A tyrosine stands out from a helix of the tyrosine recombinase XerC, in a site it shares with leucines, histidines and several charged residues. XerC is our target, and we begin with a 63-residue minibinder, two helices joined by a loop.

Target: MRLAARLAVELGLRRGEVACINVDRDLIQGAGGAALVVHGKGDKTRLVPLTDSLAGELRRFSGFVFPGQDGGHVSAAWLGRLVSRAMPDGVTMHALRHRFTTRAYRATHDLVALQKVLGHASPETTLVYLQLADDSLRRVIEAAA

Starting binder: MTKKEKAERIIRRAKRRHHRIILRYIEAGADLDKDSPEFKRMMAEQKAVVKERKRELKRVRAQ

Co-folded model of the target and the binder:
Amino acid sequence: MRLAARLAVELGLRRGEVACINVDRDLIQGAGGAALVVHGKGDKTRLVPLTDSLAGELRRFSGFVFPGQDGGHVSAAWLGRLVSRAMPDGVTMHALRHRFTTRAYRATHDLVALQKVLGHASPETTLVYLQLADDSLRRVIEAAA
Amino acid sequence: MTKKEKAERIIRRAKRRHHRIILRYIEAGADLDKDSPEFKRMMAEQKAVVKERKRELKRVRAQ
């Protein structure tokens, strides 16, 4: 259960997204390092970069990281209960995902990137961010002057 | 202050308000799903910051 908690707190994954990880399907090696294909709501997927440490731990598995009894994977609810029983003070996977969200925003101030990692990207957020926080387009124009 | 300096202050203040709002919602445990009521409330506050900044900049240009 330590690995499930790491995935929630280091990558911001939901318990259902953790429960279904299959390293043969989902672990990808790119030019910049390892990444995980995260299967979210509605069969949507996203790529989430991995640290070398977390990638190394995942490489120790084949197939499902959290296997169930019938050749599939554990239920999200069951995984959540096991993690909470194993954690100090009964900390839930939802709380660990929230801890990731808070730390990532404080470190980067980049709501757009954060929503992409969490699987919640929105054009509305992008437009507001570009209006208020991001000068990147202006920097491109000014750099070419 | 020049018009340019006044405008720069207005832009910086709006950027700070933008980040303060996000941090307040995140620290209160808000769900950042685009469909959540908490996220929608946060975005309404962000749009108000955009409107106020536009109004303030228009006043500076008119001086």
């Amino acid at each position: 259960m330590r690995l499930a908690a790491r995935l929630a707190v280091e990558l911001g994954l939901r318990r259902g997204e953790v429960a279904c990880i299959n390293v043969d399907r989902d672990l990808i090696q790119g030019a910049g390092g390892a990444a995980l294909v995260v299967h979210g709501k509605g069969d949507k997927t996203r790529l989430v970069p991995l640290t070398d440490s977390l990638a190394g731990e995942l490489r120790r598995f084949s197939g499902f990281v959290f296997p169930g009894q019938d050749g599939g994977h554990v239920s999200a609810a069951w995984l959540g209960r096991l993690v909470s029983r194993a954690m100090p003070d009964g900390v839930t996977m939802h709380a660990l995902r929230h801890r990731f969200t808070t730390r990532a925003y404080r470190a980067t101030h980049d709501l757009v990137a954060l929503q992409k990692v969490l699987g919640h990207a929105s054009p509305e957020t992008t437009l507001v961010y570009l209006q208020l926080a991001d000068d990147s387009l202006r920097r491109v124009i000014e750099a070419a002057a | 202050m020049t018009k340019k300096e006044k405008a720069e202050r207005i832009i910086r203040r709006a950027k700070r308000r933008h980040h303060r709002i996000i941090l307040r919602y995140i620290e209160a445990g808000a769900d950042l799903d685009k469909d959540s009521p908490e996220f929608k409330r946060m975005m309404a506050e962000q749009k108000a910051v955009v409107k106020e900044r536009k109004r303030e900049l228009k006043r500076v240009r008119a001086q």

Structures and outcomes alike are computed, with each change's effect inferred from a predicted interface rather than measured. Each candidate modifies the working design, the best binder so far.

## Candidate 1

Problem: Assume glutamine in place of Lys34, lysine in place of Met43 and serine in place of Lys47. Loop residue 34 touches target Ser122; the second-helix pair touch target Glu124, with Met43 also reaching Val128. Is binding predicted to drop?

Solution: No, it is predicted to stay level. Gln34 hydrogen-bonds to target Ser122, perhaps offsetting the packing and salt bridge that the other two lose.

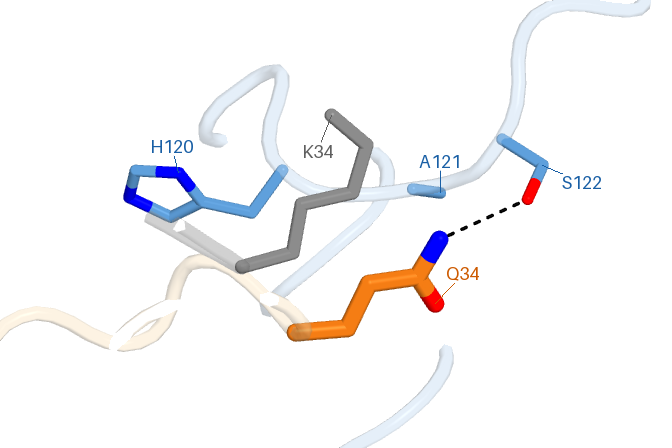
Glutamine (orange) in place of Lys34 (gray), with target His120 and Ser122 (blue). In every panel, a dashed line is a polar contact in that particular model; some don't hold up in repeat predictions, and the text doesn't count them.

## Candidate 2

Problem: Take leucine in place of Gln46, which rests on target Val128 from the second helix. Is predicted binding stronger or weaker?

Solution: Neither; about equal. Leu46 only grazes target Leu111 and Val128.

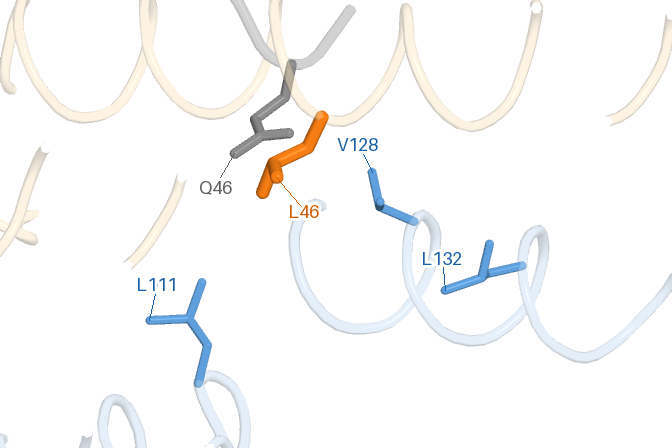
Leucine in place of Gln46, with target Leu111, Val128 and Leu132.

## Candidate 3

Problem: Try tyrosine in place of Ile22, glutamine in place of Asp31 and phenylalanine in place of Val50. First-helix Ile22 meets target Tyr105 and Leu111, Asp31 brushes target His120, and Val50 meets target Gln131 and Leu132. Does this hurt or help predicted binding?

Solution: It hurts greatly. No reliable pose emerges; the larger rings may not fit, but no replacement is isolated.

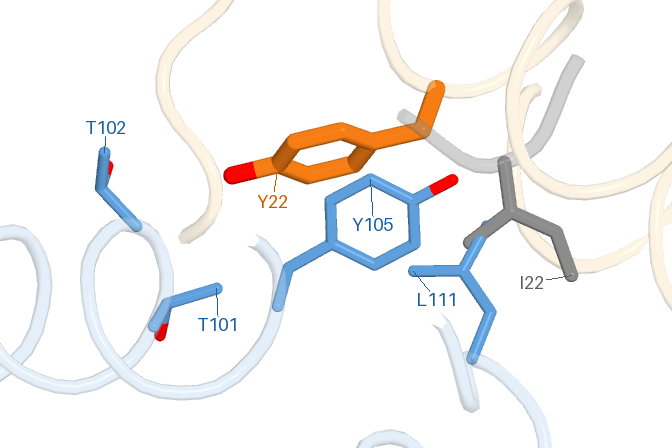
Tyrosine in place of Ile22, with target Tyr105 and Leu111.

## Candidate 4

Problem: Assume asparagine in place of Asp33, beside target His120, and histidine in place of Arg53, which touches target Leu132 and hydrogen-bonds to Gln131's backbone. Should predicted binding fall?

Solution: No, it holds level. Both keep their packing, and the lost hydrogen bond appears dispensable.

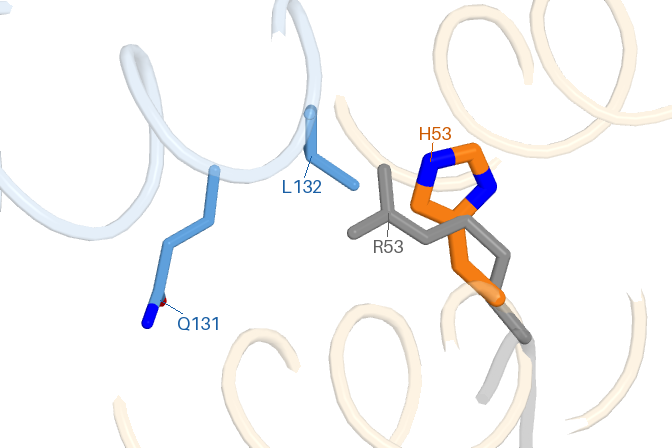
Histidine in place of Arg53, with target Gln131 and Leu132.

## Candidate 5

Problem: Put lysine in place of Phe39, which lies against target Gln115 from the second helix. Stronger or weaker predicted binding?

Solution: Far weaker, with no dependable pose. A flexible, charged chain probably cannot supply the ring's flat packing surface.

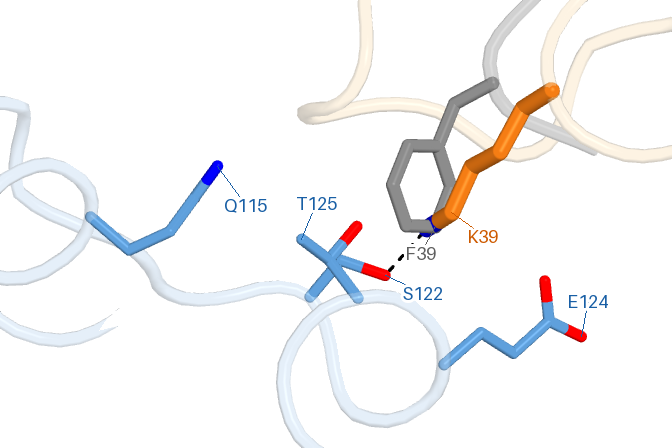
Lysine in place of Phe39, with target Gln115 and Thr125.

## Candidate 6

Problem: Second-helix Val49 touches target Leu132. Does isoleucine in place of Val49 hurt or help modelled binding?

Solution: Neither. Ile49 makes no lasting contact, suggesting a peripheral position.

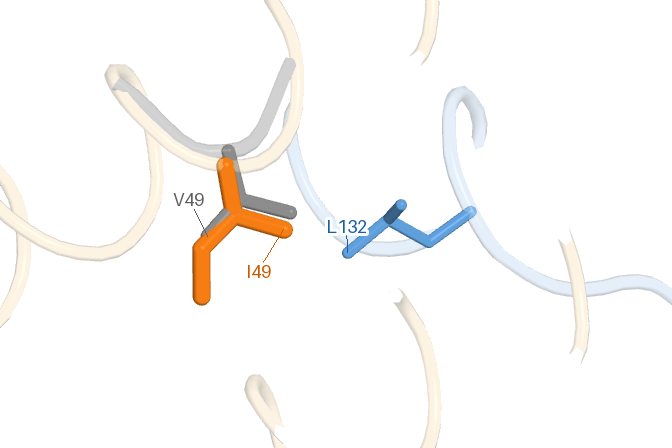
Isoleucine in place of Val49, with target Leu132.

## Candidate 7

Problem: Assume methionine in place of His18, proline in place of Lys34 and aspartate in place of Glu52. First-helix His18 touches target Leu132, Lys34 touches target Ser122, and Glu52 has no steady partner. Is binding predicted to drop?

Solution: No, it is predicted to rise sharply, and this becomes the working design. Met18 adds target Tyr129, Pro34 adds target His120, and Asp52 stays unengaged. The binder's Leu32 gains target Leu111 and Leu114. Proline may stiffen the loop and seat that leucine, though the credit cannot be divided.

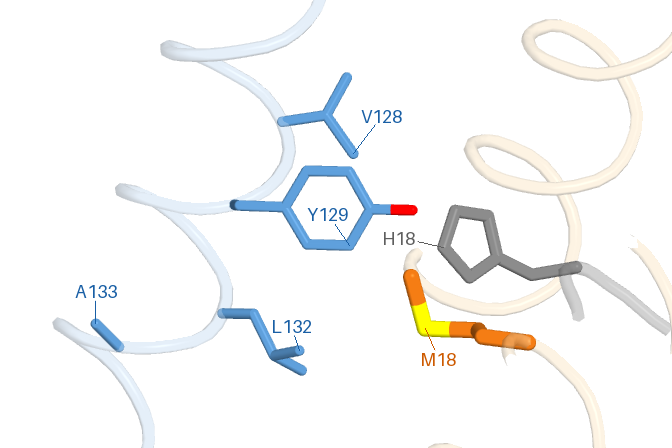
Methionine in place of His18, with target Tyr129 and Leu132.

## Candidate 8

Problem: Take histidine in place of Gly29, serine in place of Asp31 and tyrosine in place of Gln46. The loop pair skim target His98 and His120 respectively; Gln46 now hydrogen-bonds to target Tyr129. Stronger or weaker predicted binding?

Solution: Weaker. The loop pair still only skim, while Tyr46 lies against target Val128, Tyr129 and Leu132. The contacts offer no clear explanation.

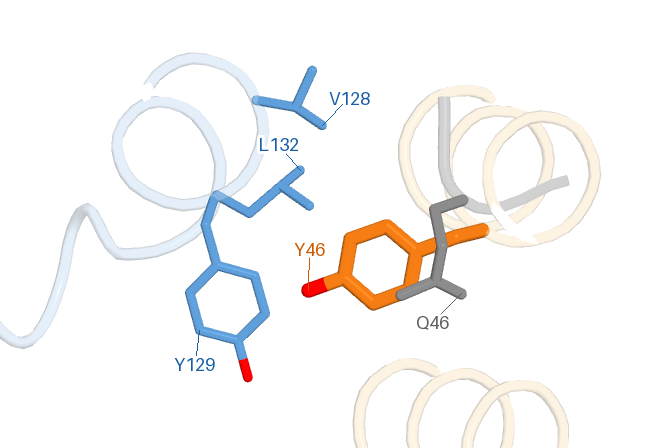
Tyrosine in place of Gln46, with target Val128, Tyr129 and Leu132.

## Candidate 9

Problem: Loop residue Asp33 leans on target His120. Does leucine in place of Asp33 hurt or help predicted binding?

Solution: It hurts badly, although the contact survives. Since asparagine is tolerated in candidate 4, the loop may need a short, polar side chain.

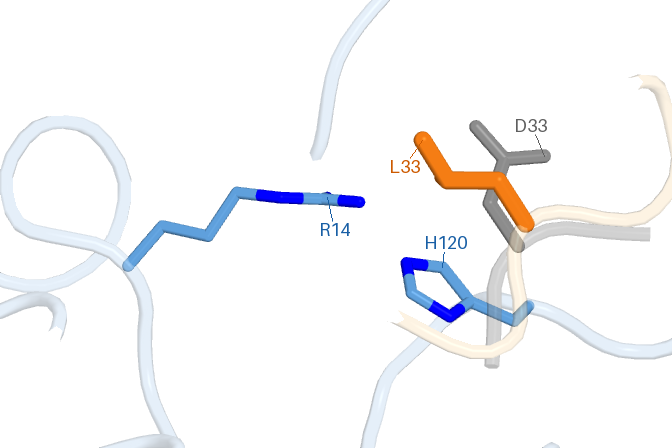
Leucine in place of Asp33, with target Arg14 and His120.

## Candidate 10

Problem: Now assume glycine in place of Asp33, at that same contact. Should predicted binding drop?

Solution: Yes, steeply. Gly33 hardly reaches target His120, and Leu32 loses target Thr101, Leu111 and Leu114. A floppier loop probably unseats the leucine.

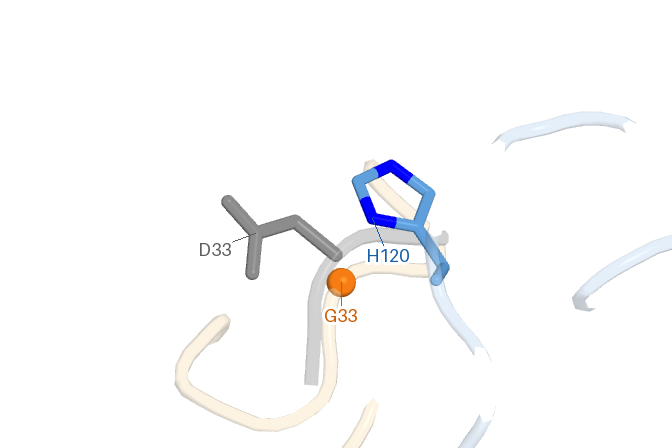
Glycine in place of Asp33, with target His120.

## Candidate 11

Problem: Consider glutamate in place of Leu32, tryptophan in place of Phe39 and proline in place of Arg61. Leu32 nestles among target Thr101, Leu111, Leu114 and Leu118, Phe39 meets target Gln115, and Arg61 pairs with target Glu142. Stronger or weaker predicted binding?

Solution: Far weaker, without a trustworthy pose. A buried charge, an oversized ring and a helix-breaking proline are all plausible causes.

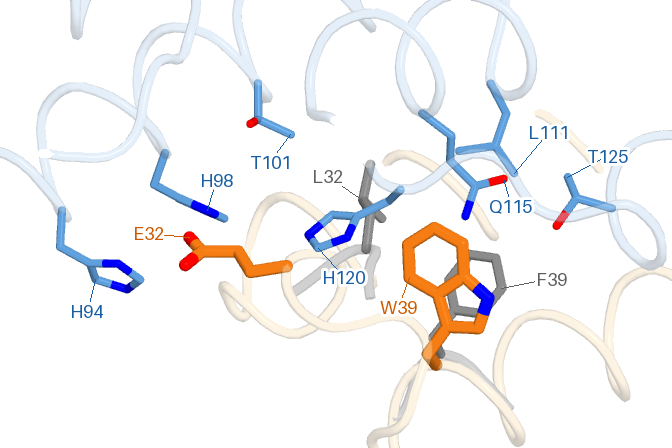
Glutamate in place of Leu32 and tryptophan in place of Phe39, overlaid on the earlier pose, with target Thr101, Leu111 and Gln115.

## Candidate 12

Problem: Try leucine in place of Phe39, against target Gln115, and phenylalanine in place of Met43, against target Thr125 and Val128. Does this hurt or help modelled binding?

Solution: It hurts greatly. Leu39 scarcely reaches target Gln115, and Phe43 trades target Val128 for Glu124. Either loss of packing could matter.

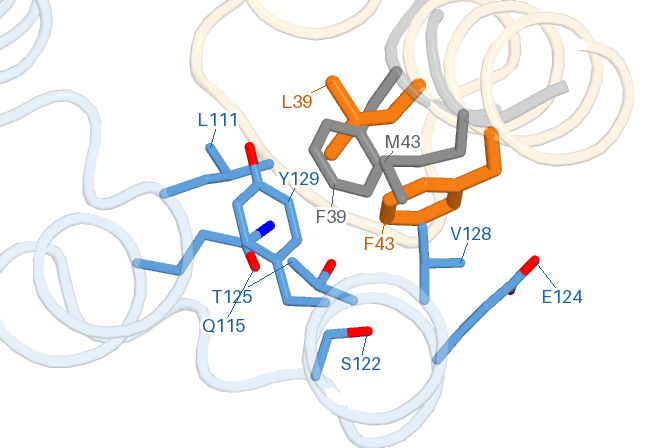
Leucine in place of Phe39 and phenylalanine in place of Met43, with target Gln115, Glu124, Thr125 and Val128.

## Candidate 13

Problem: Assume leucine in place of Pro34, on target His120 and Ser122, and tyrosine in place of Phe39, on target Gln115. Is binding predicted to fall?

Solution: Yes, a long way. Leu34 keeps both contacts and Tyr39 hydrogen-bonds to target Thr125, but Leu32 loses target Leu111, Leu114 and its backbone bond to Gln115. New polar contacts along the loop apparently cannot compensate.

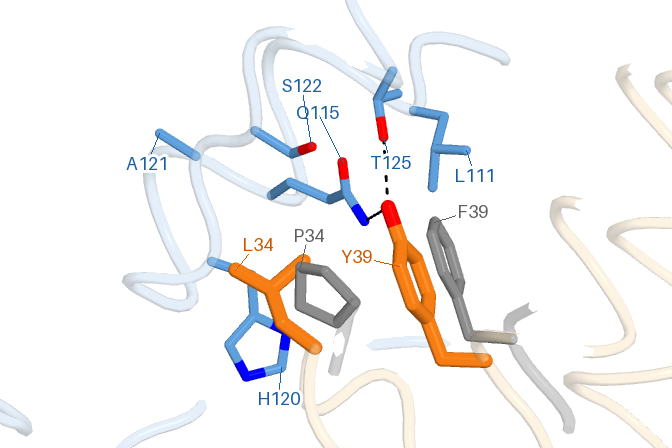
Leucine in place of Pro34 and tyrosine in place of Phe39, with target Gln115, His120, Ser122 and Thr125.

## Candidate 14

Problem: Revisit leucine in place of Gln46, whose amide here hydrogen-bonds to target Tyr129. Does it hurt or help predicted binding?

Solution: It helps, and joins the working design. Leu46 only brushes target Leu111 and Val128, while the binder's His19 gains packing against target Tyr105. Candidate 2 shows these contacts too, so they do not explain the gain; the surrounding sequence seems to matter.

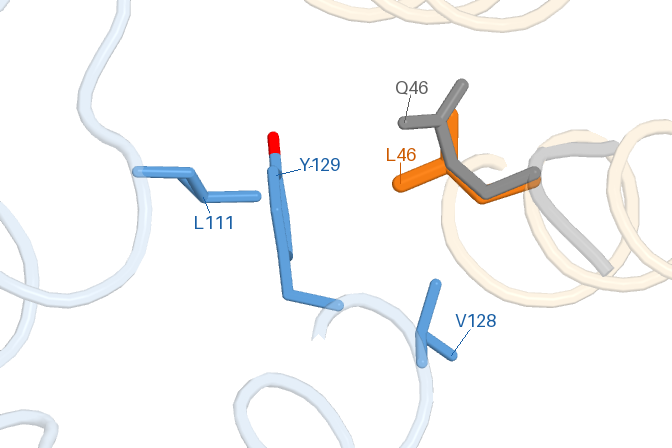
Leucine in place of Gln46, with target Leu111, Val128 and Tyr129.

## Candidate 15

Problem: Assume leucine in place of Ile22, lysine in place of Glu27 and glutamate in place of Asp33. Ile22 meets target Tyr105 and Leu111, Glu27 forms a salt bridge with target Arg106, and Asp33 touches target His120. Does predicted binding drop?

Solution: Yes, severely, leaving the pose uncertain. Lysine may repel target Arg106, but either other replacement could contribute.

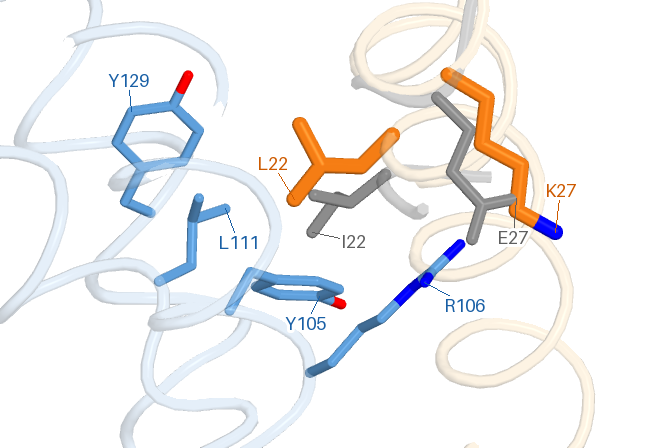
Leucine in place of Ile22 and lysine in place of Glu27, with target Tyr105, Arg106 and Leu111.

## Candidate 16

Problem: Take aspartate in place of His19 and serine in place of Arg53. First-helix His19 hydrogen-bonds to target Tyr105 and touches His109; Arg53 bonds to target Gln131, Leu132 and Asp135. Stronger or weaker predicted binding?

Solution: Stronger, and both enter the working design. Asp19 hydrogen-bonds to both target Tyr105 and His109. Ser53 gives up arginine's bonds, and target Leu132 exchanges the binder's Met18 for its Ile11 and Ala14. A carboxylate plausibly suits two neighboring hydrogen-bond donors, though neither replacement is tested alone.

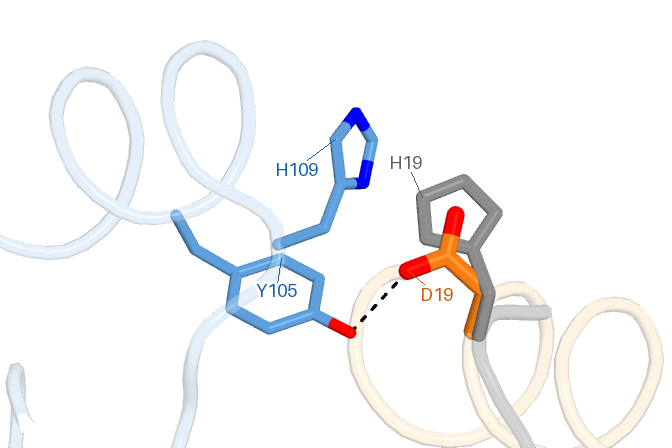
Aspartate in place of His19, with target Tyr105 and His109.

## Candidate 17

Problem: Try leucine in place of Met18, leucine in place of Phe39 and phenylalanine in place of Arg61. These touch target Tyr129, Gln115 and, faintly, Glu142, respectively. Does this hurt or help predicted binding?

Solution: It hurts. Leu18 keeps its partner and Phe61 finds target Arg139 and Ala143, but Leu39 nearly loses contact, and Met43 leaves target Thr125 and Val128. The second helix may sit less snugly.

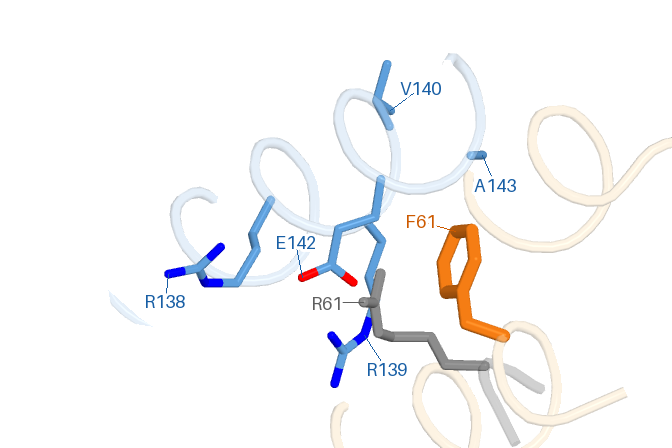
Phenylalanine in place of Arg61, with target Arg139, Glu142 and Ala143.

## Candidate 18

Problem: Assume glutamine in place of Met43, which spans target Glu124, Thr125 and Val128. Is binding predicted to drop?

Solution: Yes. Gln43 keeps target Glu124 and hydrogen-bonds to Thr125, but loses Val128. Nonpolar packing seems useful in this design, although candidate 1 tolerates lysine here alongside other replacements.

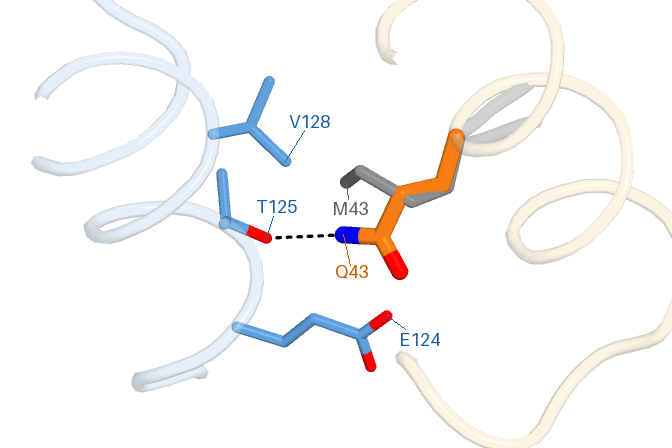
Glutamine in place of Met43, with target Glu124, Thr125 and Val128.

## What the predictions favor

The overall best is candidate 16, predicted to bind far better than the start. It carries Met18, Asp19, Pro34, Leu46, Asp52 and Ser53.

Final binder: MTKKEKAERIIRRAKRRMDRIILRYIEAGADLDPDSPEFKRMMAELKAVVKDSKRELKRVRAQ

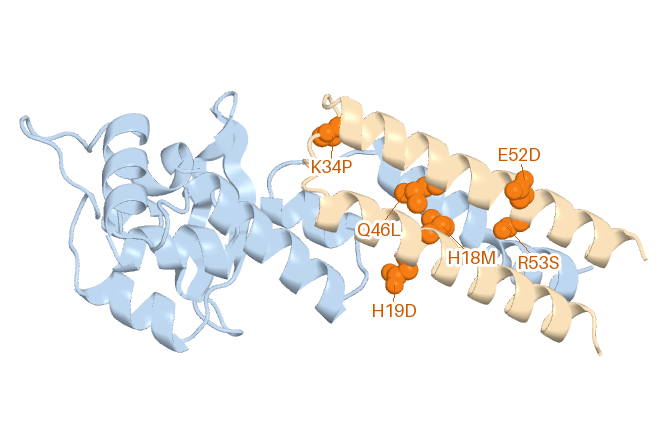
The final complex, with target pale blue, binder pale orange and changed side chains as orange spheres.

On the binder's first helix, the predictions favor nonpolar Ile22, Leu23 and Ile26 around target Tyr105. Polar partners flank them, with Asp19 bonding to target Tyr105 and His109, and Glu27 pairing with target Arg106. Met18 lies against target Tyr129. These preferences rest on contacts and grouped replacements.

In the loop, they favor hydrophobic Leu32 among the target's leucines, a short polar residue at 33 and, probably, proline at 34. On the second helix, they favor Phe39 against target Gln115, Met43 across target Thr125 and Val128, and leucine at 46 once candidate 7's replacements are present. Binder positions 49 and 53 appear more forgiving.

The predictions argue against leucine or glycine at binder position 33, glutamine at 43, and replacing Phe39, since every candidate that does so fares worse. They also caution against gaining polar contacts at the cost of Leu32's packing.